A minibinder against flagellar protein FlgN

The starting design is a 79-residue minibinder that lays two helices, joined by an aspartate-rich loop, against the largely helical flagellar protein FlgN from Planctomycetota.

Target sequence: MNIWFDELIETFDRLLATYRELLETAKIKYHCLVSGHIAELEMLIYREKNQVEIAQLLEEKRQNIVNHYCQFYDIQEKNITVTSLISKIDNICREKICSCLDNLKHVIKELQEINQTNMTLIHYSLEITEDVMKIFCPSAYQYPVYQHTGKKQDNKFPKIFIDTEM

Starting binder sequence: MSSSKRTRRRRLAKRPREYLAGLKFLERIYVEMLSELIGDDDDDDDDDDDDDDDDDDIVDAIFEKWNRFLSRFLKRLFD

Computed backbone of the complex, before any changes:
């Protein structure tokens, strides 16, 4: 069995495990956002950052494995995809890689969906919180950084309302 | 202001500053993470600057970069 393909399969297994962890972290973030438990988000964000770092290192490793294979066999095709490359290997190795690719596609699609949901929750939570601040603390709402410009000169919204467009 | 949000506002009234601070902390960490790890995708080259550069919704920008990172990874595998 070719050691090159064994290393590629292992790298895909680690990528899949890492993206499954990212998906789980995103689901926990969803629950924290729905419950309003923002203090727990700090730990989840650092966890997510570490998971992304691992995924990037694994993707670099995957690319290097593919590049070394192409150099060894003198394949000049630019940007050869994994699916194109594995069409030339034995059935057992191809099945393992294809299974990982299918699972990765599924996990990443779920991750994209939950990321979209989390974005919507954060957006509405910010809007609601700002509305509450306007009602209960009108004078405290003079934080220009809240709006959108960092125009510190504040030449347009210094009057407490601030805003922009100025 | 009889907005129908009265019940929900009462639950959040004691913590709106903490909630807002937590969301802004989230924004800062994601911006740092995305700038360092994922890199920048010059999707807006005509940054006309007539708008003073501040994205109206930094949270949307962060999650859009995250989704582009994921889509580009899949594209390298399949396309």
């Amino acid at each position: 069995m070719n050691i090159w393909f064994d290393e590629l399969i292992e790298t895909f297994d680690r990528l899949l495990a890492t993206y499954r962890e990212l998906l789980e972290t995103a689901k926990i973030k969803y629950h924290c956002l729905v419950s309003g438990h923002i203090a727990e988000l700090e730990m989840l964000i650092y966890r997510e950052k570490n998971q992304v770092e691992i995924a990037q290192l694994l993707e670099e490793k995957r690319q290097n494995i593919v590049n070394h294979y192409c150099q060894f066999y003198d394949i000049q095709e630019k940007n050869i995809t994994v699916t194109s490359l594995i069409s030339k290997i034995d059935n057992i190795c191809r099945e393992k890689i294809c299974s990982c690719l299918d699972n990765l596609k599924h996990v990443i699609k779920e991750l994209q969906e939950i990321n979209q949901t989390n974005m919507t929750l954060i957006h509405y939570s910010l809007e609601i919180t700002e509305d509450v601040m306007k009602i209960f603390c009108p004078s405290a709402y003079q934080y220009p950084v809240y709006q959108h410009t960092g125009k510190k000169q504040d030449n347009k919204f210094p009057k407490i309302f601030i805003d922009t467009e100025m | 202001m009889s907005s129908s949000k009265r019940t929900r506002r009462r639950r959040l009234a004691k913590r709106p500053r903490e909630y807002l601070a937590g969301l802004k902390f989230l924004e800062r960490i994601y911006v740092e993470m995305l700038s360092e790890l994922i890199g920048d995708d010059d999707d807006d080259d005509d940054d006309d600057d007539d708008d003073d550069d501040d994205d109206d919704d930094i949270v949307d920008a962060i999650f859009e970069k995250w989704n582009r990172f994921l889509s580009r990874f899949l594209k390298r595998l399949f396309d």

The binder's first helix runs from target Met133 past Ile45 to Gln56. Its second runs from target Ile122 past Tyr19 and Ile108 to Leu101. Every structure here, and every gain, loss or tie in binding, is computed rather than measured. Each round makes its swaps in the best design so far and is compared with it.

The predicted verdict on G22R is unchanged binding. Binder Gly22 only grazes target Ile38, while arginine rests against it and forms a salt bridge with target Glu42. Binder Tyr19 meanwhile loses its hydrogen bond and packing with target Ser125, which may cancel the gain. The swap is not kept.

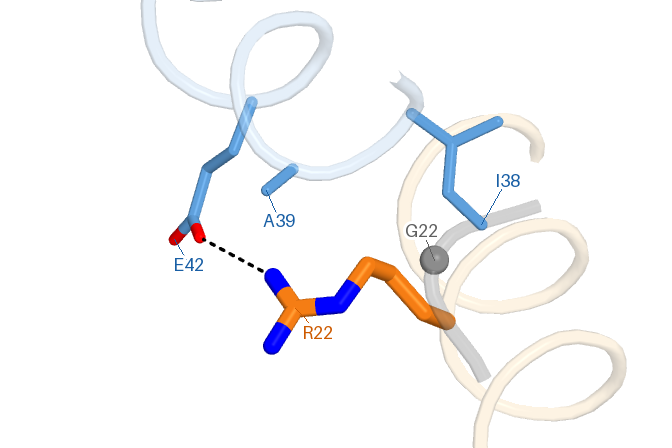
G22R near target Ile38 and Glu42, with the old side chain gray, the new one orange and target residues blue. Here and below, any dashes link polar atoms that lie close in one sampled model; the text goes by what most predictions agree on, which may be fewer bonds.

D56S+F69I seems, in the model, to hurt binding and is dropped. Binder Asp56 has no steady contact, whereas Phe69 lies against target Gln56. The variant cannot be placed reliably. Losing the flat ring is a plausible cause, but neither swap is tried alone.

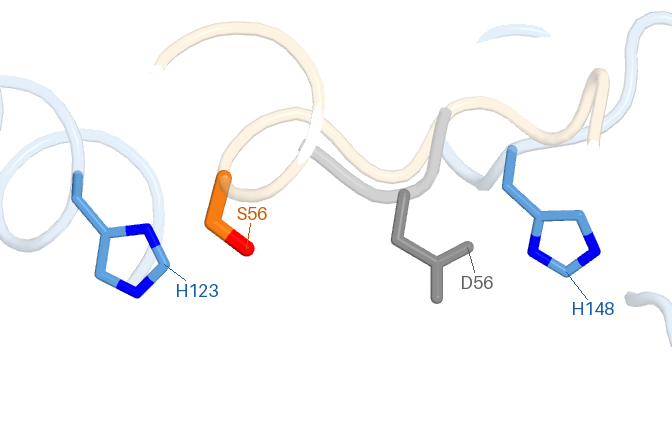
D56S laid onto the earlier pose, near target His123 and His148.

For R17N+F73M, the computed call is weakened binding, with an uncertain pose, and the pair is discarded. Binder Arg17 touches target Met133. Binder Phe73 fills a mostly hydrophobic pocket lined by target Leu15, Tyr19, Glu59, Leu104 and Ile108. Methionine is also nonpolar, but its slim, flexible chain may fill that space less well.

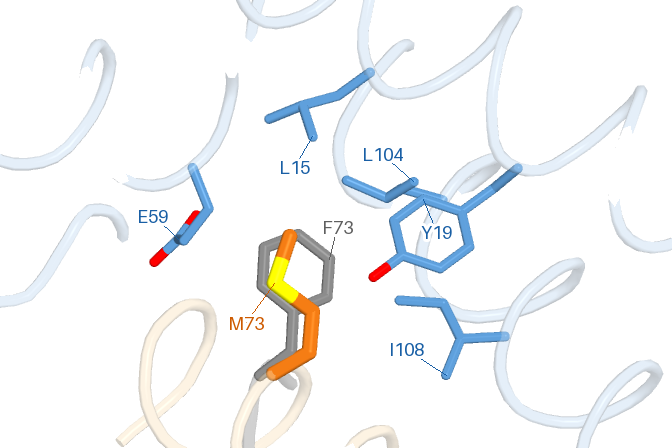
F73M among target Leu15, Tyr19, Glu59, Leu104 and Ile108.

Under R17Q+L37M, interaction with the target is predicted to be unaffected, and neither swap stays. Binder Gln17 still touches target Met133, suggesting that this contact needs no positive charge. Binder Met37 keeps leucine's contact with target Lys49 and the backbone hydrogen bond to Gln56. It gives up target Val52 and Glu53 at no apparent cost.

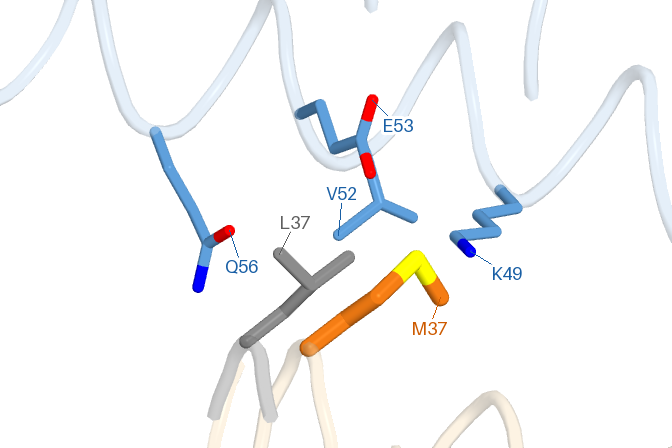
L37M beside target Lys49, Val52, Glu53 and Gln56.

If you make P16A+I29L, predicted binding goes down, so the starting design stands. Binder Pro16 leans on target Met133, and Ile29 on target Ile45 and Tyr46. Alanine removes proline's rigid ring and leucine moves the side chain's branch point. Either could loosen the fit, and no dependable pose emerges to tell which.

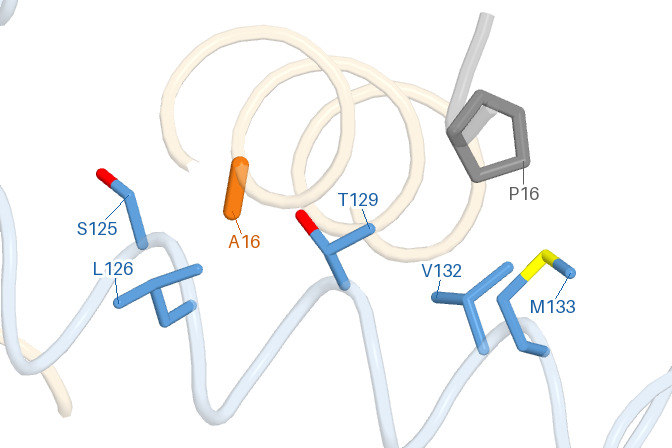
P16A laid onto the earlier pose, near target Thr129, Val132 and Met133.

Should the binder carry Y19K+F73T, its affinity is expected to fall. Binder Tyr19 covers target Gly36, Ile38, Ser125 and Thr129 and hydrogen-bonds to Ser125, while Phe73 occupies its pocket. A charged lysine and a small threonine probably replace these rings poorly, though the new contacts are uncertain. Both are left behind.

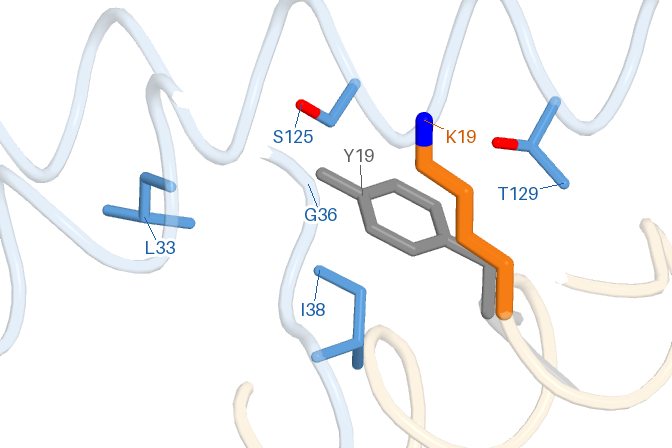
Y19K near target Gly36, Ile38, Ser125 and Thr129.

The computed verdict on D54N is no real change, and it is not adopted. This binder loop position makes no steady target contact as aspartate or asparagine, so its charge appears unimportant. Far away, binder Leu77 gains a backbone hydrogen bond to target Thr83 without evident benefit.

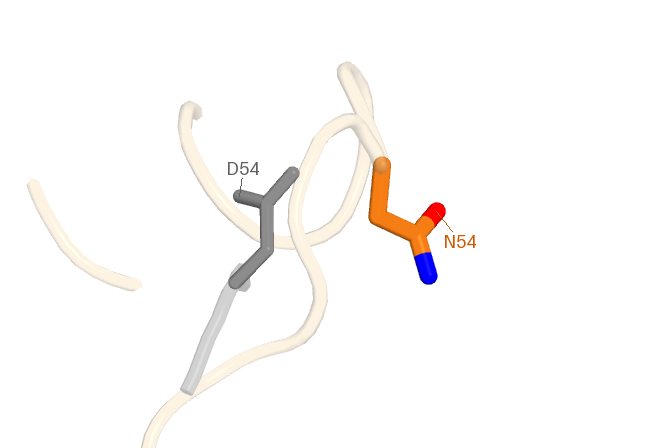
D54N, with the old binder laid onto the new pose and no target residue close enough to draw.

D57H+S71A seems not to matter for predicted binding and is set aside. Binder His57 reaches target His123, which Asp57 does not steadily touch, and binder Asp60 gains a hydrogen bond there. Binder Ala71, lacking serine's hydroxyl, loses the hydrogen bond to target Gln112. These changes may offset each other.

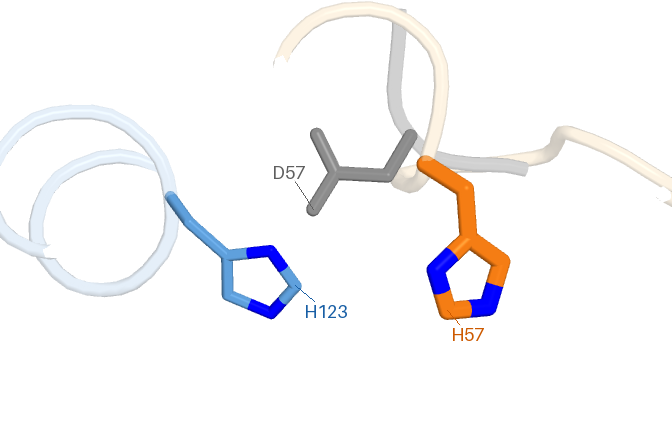
D57H beside target His123.

The modelled call on P16A+L77G is greatly weakened binding, and the pair is dropped. Besides losing Pro16's ring at target Met133, the binder loses the Leu77 side chain that nestles among target Phe12, Arg62 and Leu101. Glycine would leave that space empty and tends to fray helices. The pose is unresolved, but the fall exceeds that of P16A+I29L, which casts suspicion on L77G.

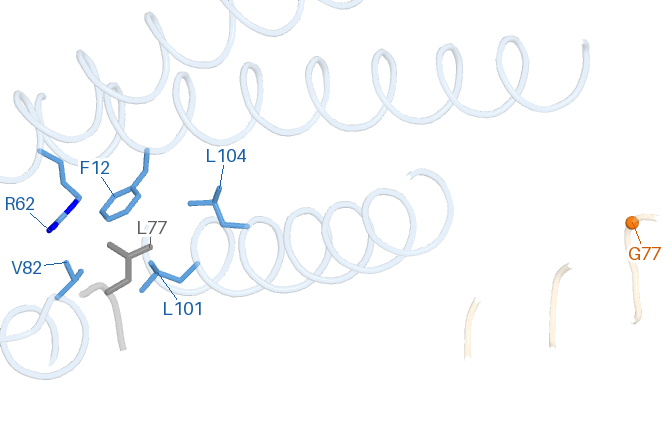
L77G laid onto the earlier pose, near target Phe12, Arg62 and Leu101.

Under Y30D, interaction with the target is predicted to be disfavoured, so tyrosine stays. Binder Tyr30 hydrogen-bonds to target Lys29 and Glu48. The variant has no trustworthy pose, but aspartate is probably too short to reach both, and it brings a negative charge toward Glu48.

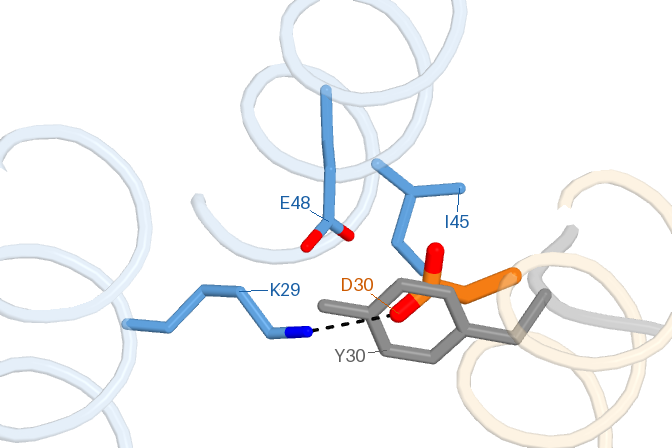
Y30D near target Lys29, Ile45 and Glu48.

Make M33V+F73R and computed binding goes down, so neither swap is retained. Binder Met33 lies along target Lys49, which the shorter valine may not reach. Arginine in place of binder Phe73 could in principle pair with target Glu59, but it would also put a charge among hydrophobic side chains. The placement is too uncertain to confirm either idea.

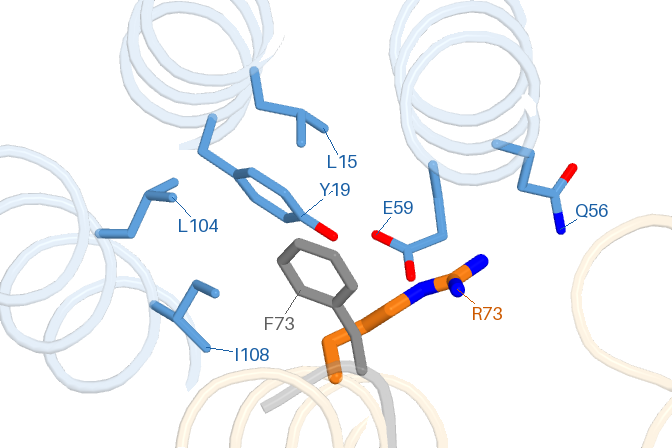
F73R among target Leu15, Tyr19, Glu59, Leu104 and Ile108.

Should the binder carry P16N+F73A, its predicted affinity falls, again without a settled pose, and the pair is rejected. Asparagine replaces the binder proline against target Met133, and alanine would leave the Phe73 pocket nearly empty. Methionine, threonine, arginine and alanine at binder position 73 all accompany losses. This suggests that the ring matters, although each comes with a second swap.

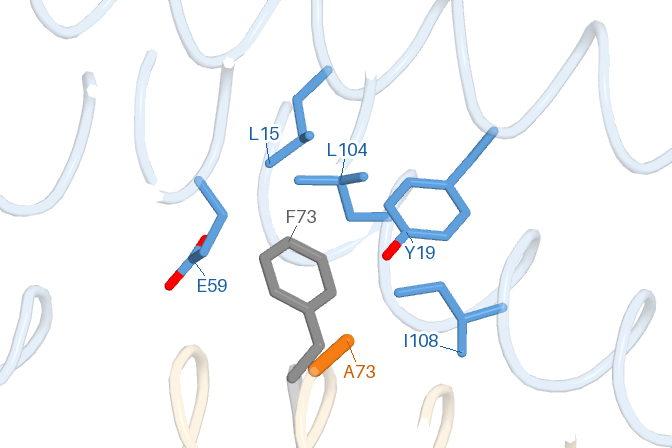
F73A among target Leu15, Tyr19, Leu104 and Ile108.

The predicted verdict on L70E+F78Y is sharply reduced binding, and both are discarded. Binder Leu70 sits among target Tyr19, Ile108, Leu111 and Gln112, while Phe78 rests on target Thr83, Leu101 and Lys105. Burying a glutamate looks costlier than adding a hydroxyl to a ring, but the variant has no reliable pose and the effects cannot be separated.

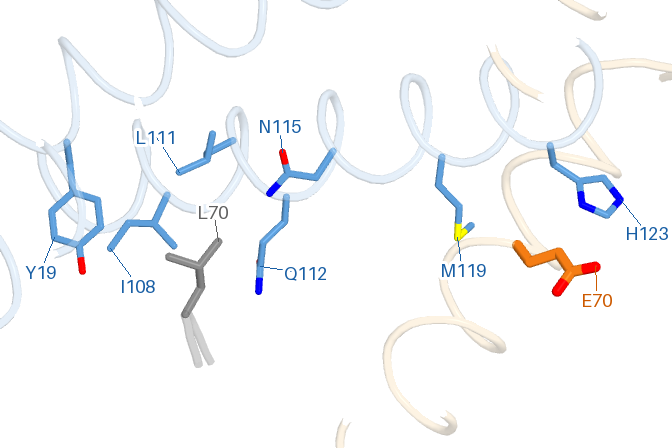
L70E laid onto the earlier pose, near target Tyr19, Ile108, Leu111 and Gln112.

F63Y seems to make little difference to modelled binding and is not kept. Binder Phe63 touches target Asn115, Met119 and Ile122. Tyrosine holds on to Asn115 and Met119 but loses Ile122, so this partly polar site appears to accept either ring.

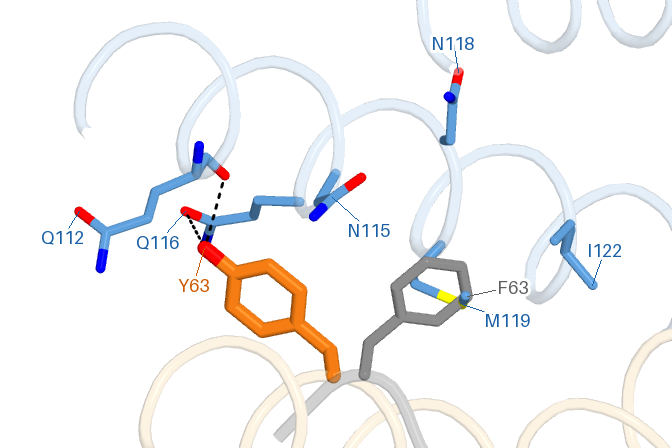
F63Y beside target Asn115, Met119 and Ile122.

For L37A+W66Y, the computed call is improved binding, and this becomes the best design so far. Binder Ala37 loses leucine's contact with target Glu53 but keeps Lys49, Val52 and the backbone hydrogen bond to Gln56. Binder Trp66 lies against target Leu22, Glu48 and Val52. Tyrosine gives up Leu22, adds Asn115 and hydrogen-bonds to Glu48, so its hydroxyl plausibly suits this acidic neighbour. Binder Glu36 also meets target Lys49, and binder Asp60 hydrogen-bonds to target His123. Neither swap can be credited alone.

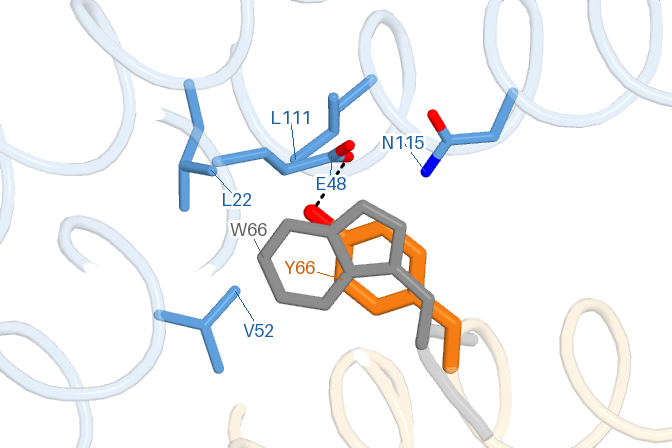
W66Y among target Leu22, Glu48, Val52 and Asn115.

Under L77P+F78I, interaction is predicted to be strongly disfavoured, and the L37A+W66Y design stands. Binder Leu77 touches target Phe12, Arg62 and Leu101 and makes a backbone hydrogen bond with Val82, while Phe78 covers target Leu101 and Lys105. Proline may distort the helix end, and isoleucine offers less surface than a ring. The variant's placement is uncertain.

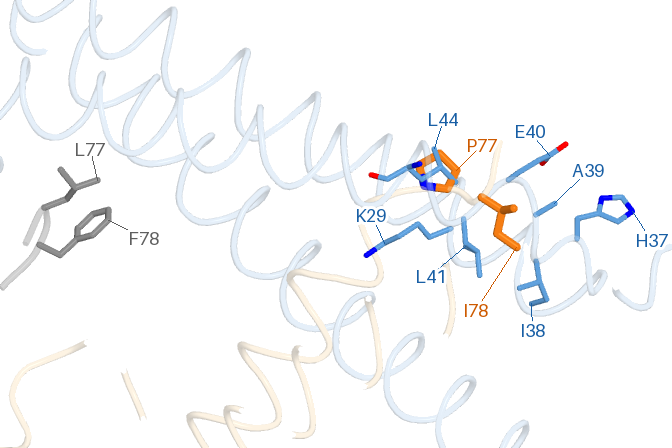
L77P+F78I laid onto the earlier pose, with target Lys29, His37, Ile38, Leu41 and Leu44 drawn.

If you make L12E, predicted binding stays put, and leucine remains. Neither side chain at binder position 12 touches the target steadily in this comparison, which may explain why the added charge is tolerated. A new contact between binder Lys24 and target Leu126 brings no clear gain.

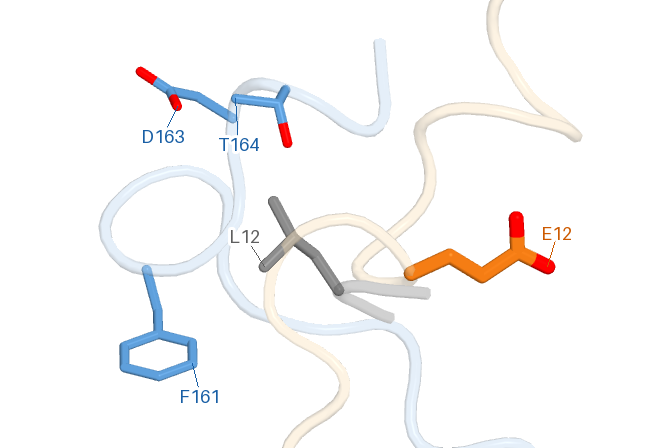
L12E near target Phe161, Asp163 and Thr164.

Should the binder carry E27I, its affinity is expected to rise greatly, and the swap is kept. Binder Glu27 only brushes target Leu126, whereas isoleucine settles against both Ile122 and Leu126. Replacing a charge with a nonpolar side chain beside this hydrophobic patch is the likely reason for the gain. Binder Asp56 also picks up a hydrogen bond to target His123, while binder Leu23 loses target Ile38 and Asn67's contacts with target Gln112 loosen.

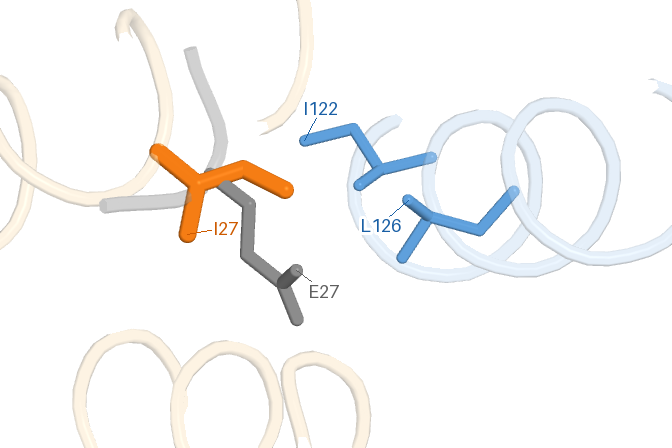
E27I beside target Ile122 and Leu126.

The best design overall carries E27I+L37A+W66Y. It is predicted to bind far better than the start, and its interface is modelled with confidence.

Final binder sequence: MSSSKRTRRRRLAKRPREYLAGLKFLIRIYVEMLSEAIGDDDDDDDDDDDDDDDDDDIVDAIFEKYNRFLSRFLKRLFD

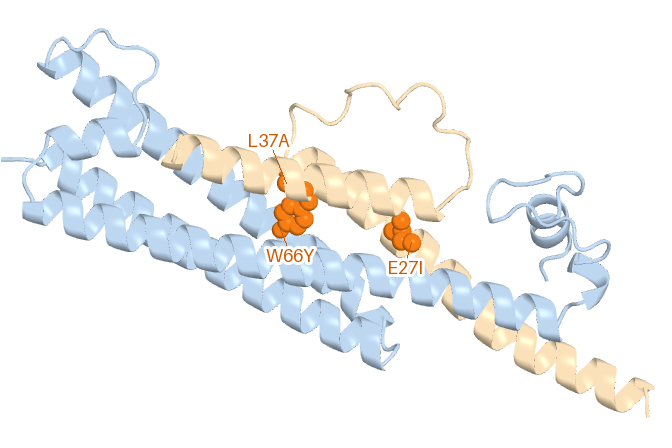
The final complex, with the target pale blue, the binder pale orange and side chains that differ from the start as orange spheres.

The predictions favour a binder that covers FlgN's hydrophobic patches and meets its charged residues with well-placed hydroxyls. The clearest single gain is isoleucine at binder position 27, against target Ile122 and Leu126. Tyrosine at binder position 30 hydrogen-bonds to target Lys29 and Glu48, and tyrosine at 66, favoured together with alanine at 37, also reaches Glu48. On the second helix, binder Leu70, Phe73, Leu77 and Phe78 appear to carry the interface across target Phe12, Leu15, Tyr19, Leu101 and Ile108, and are best kept large and nonpolar. That evidence comes from paired swaps, as does the case for keeping binder Pro16 and Tyr19.

The predictions argue against charges or small side chains in those pockets, glycine or proline at binder position 77, and aspartate at 30. Binder positions 12, 22, 54 and 63 tolerate the swaps tried, and a new salt bridge does not by itself ensure better predicted binding.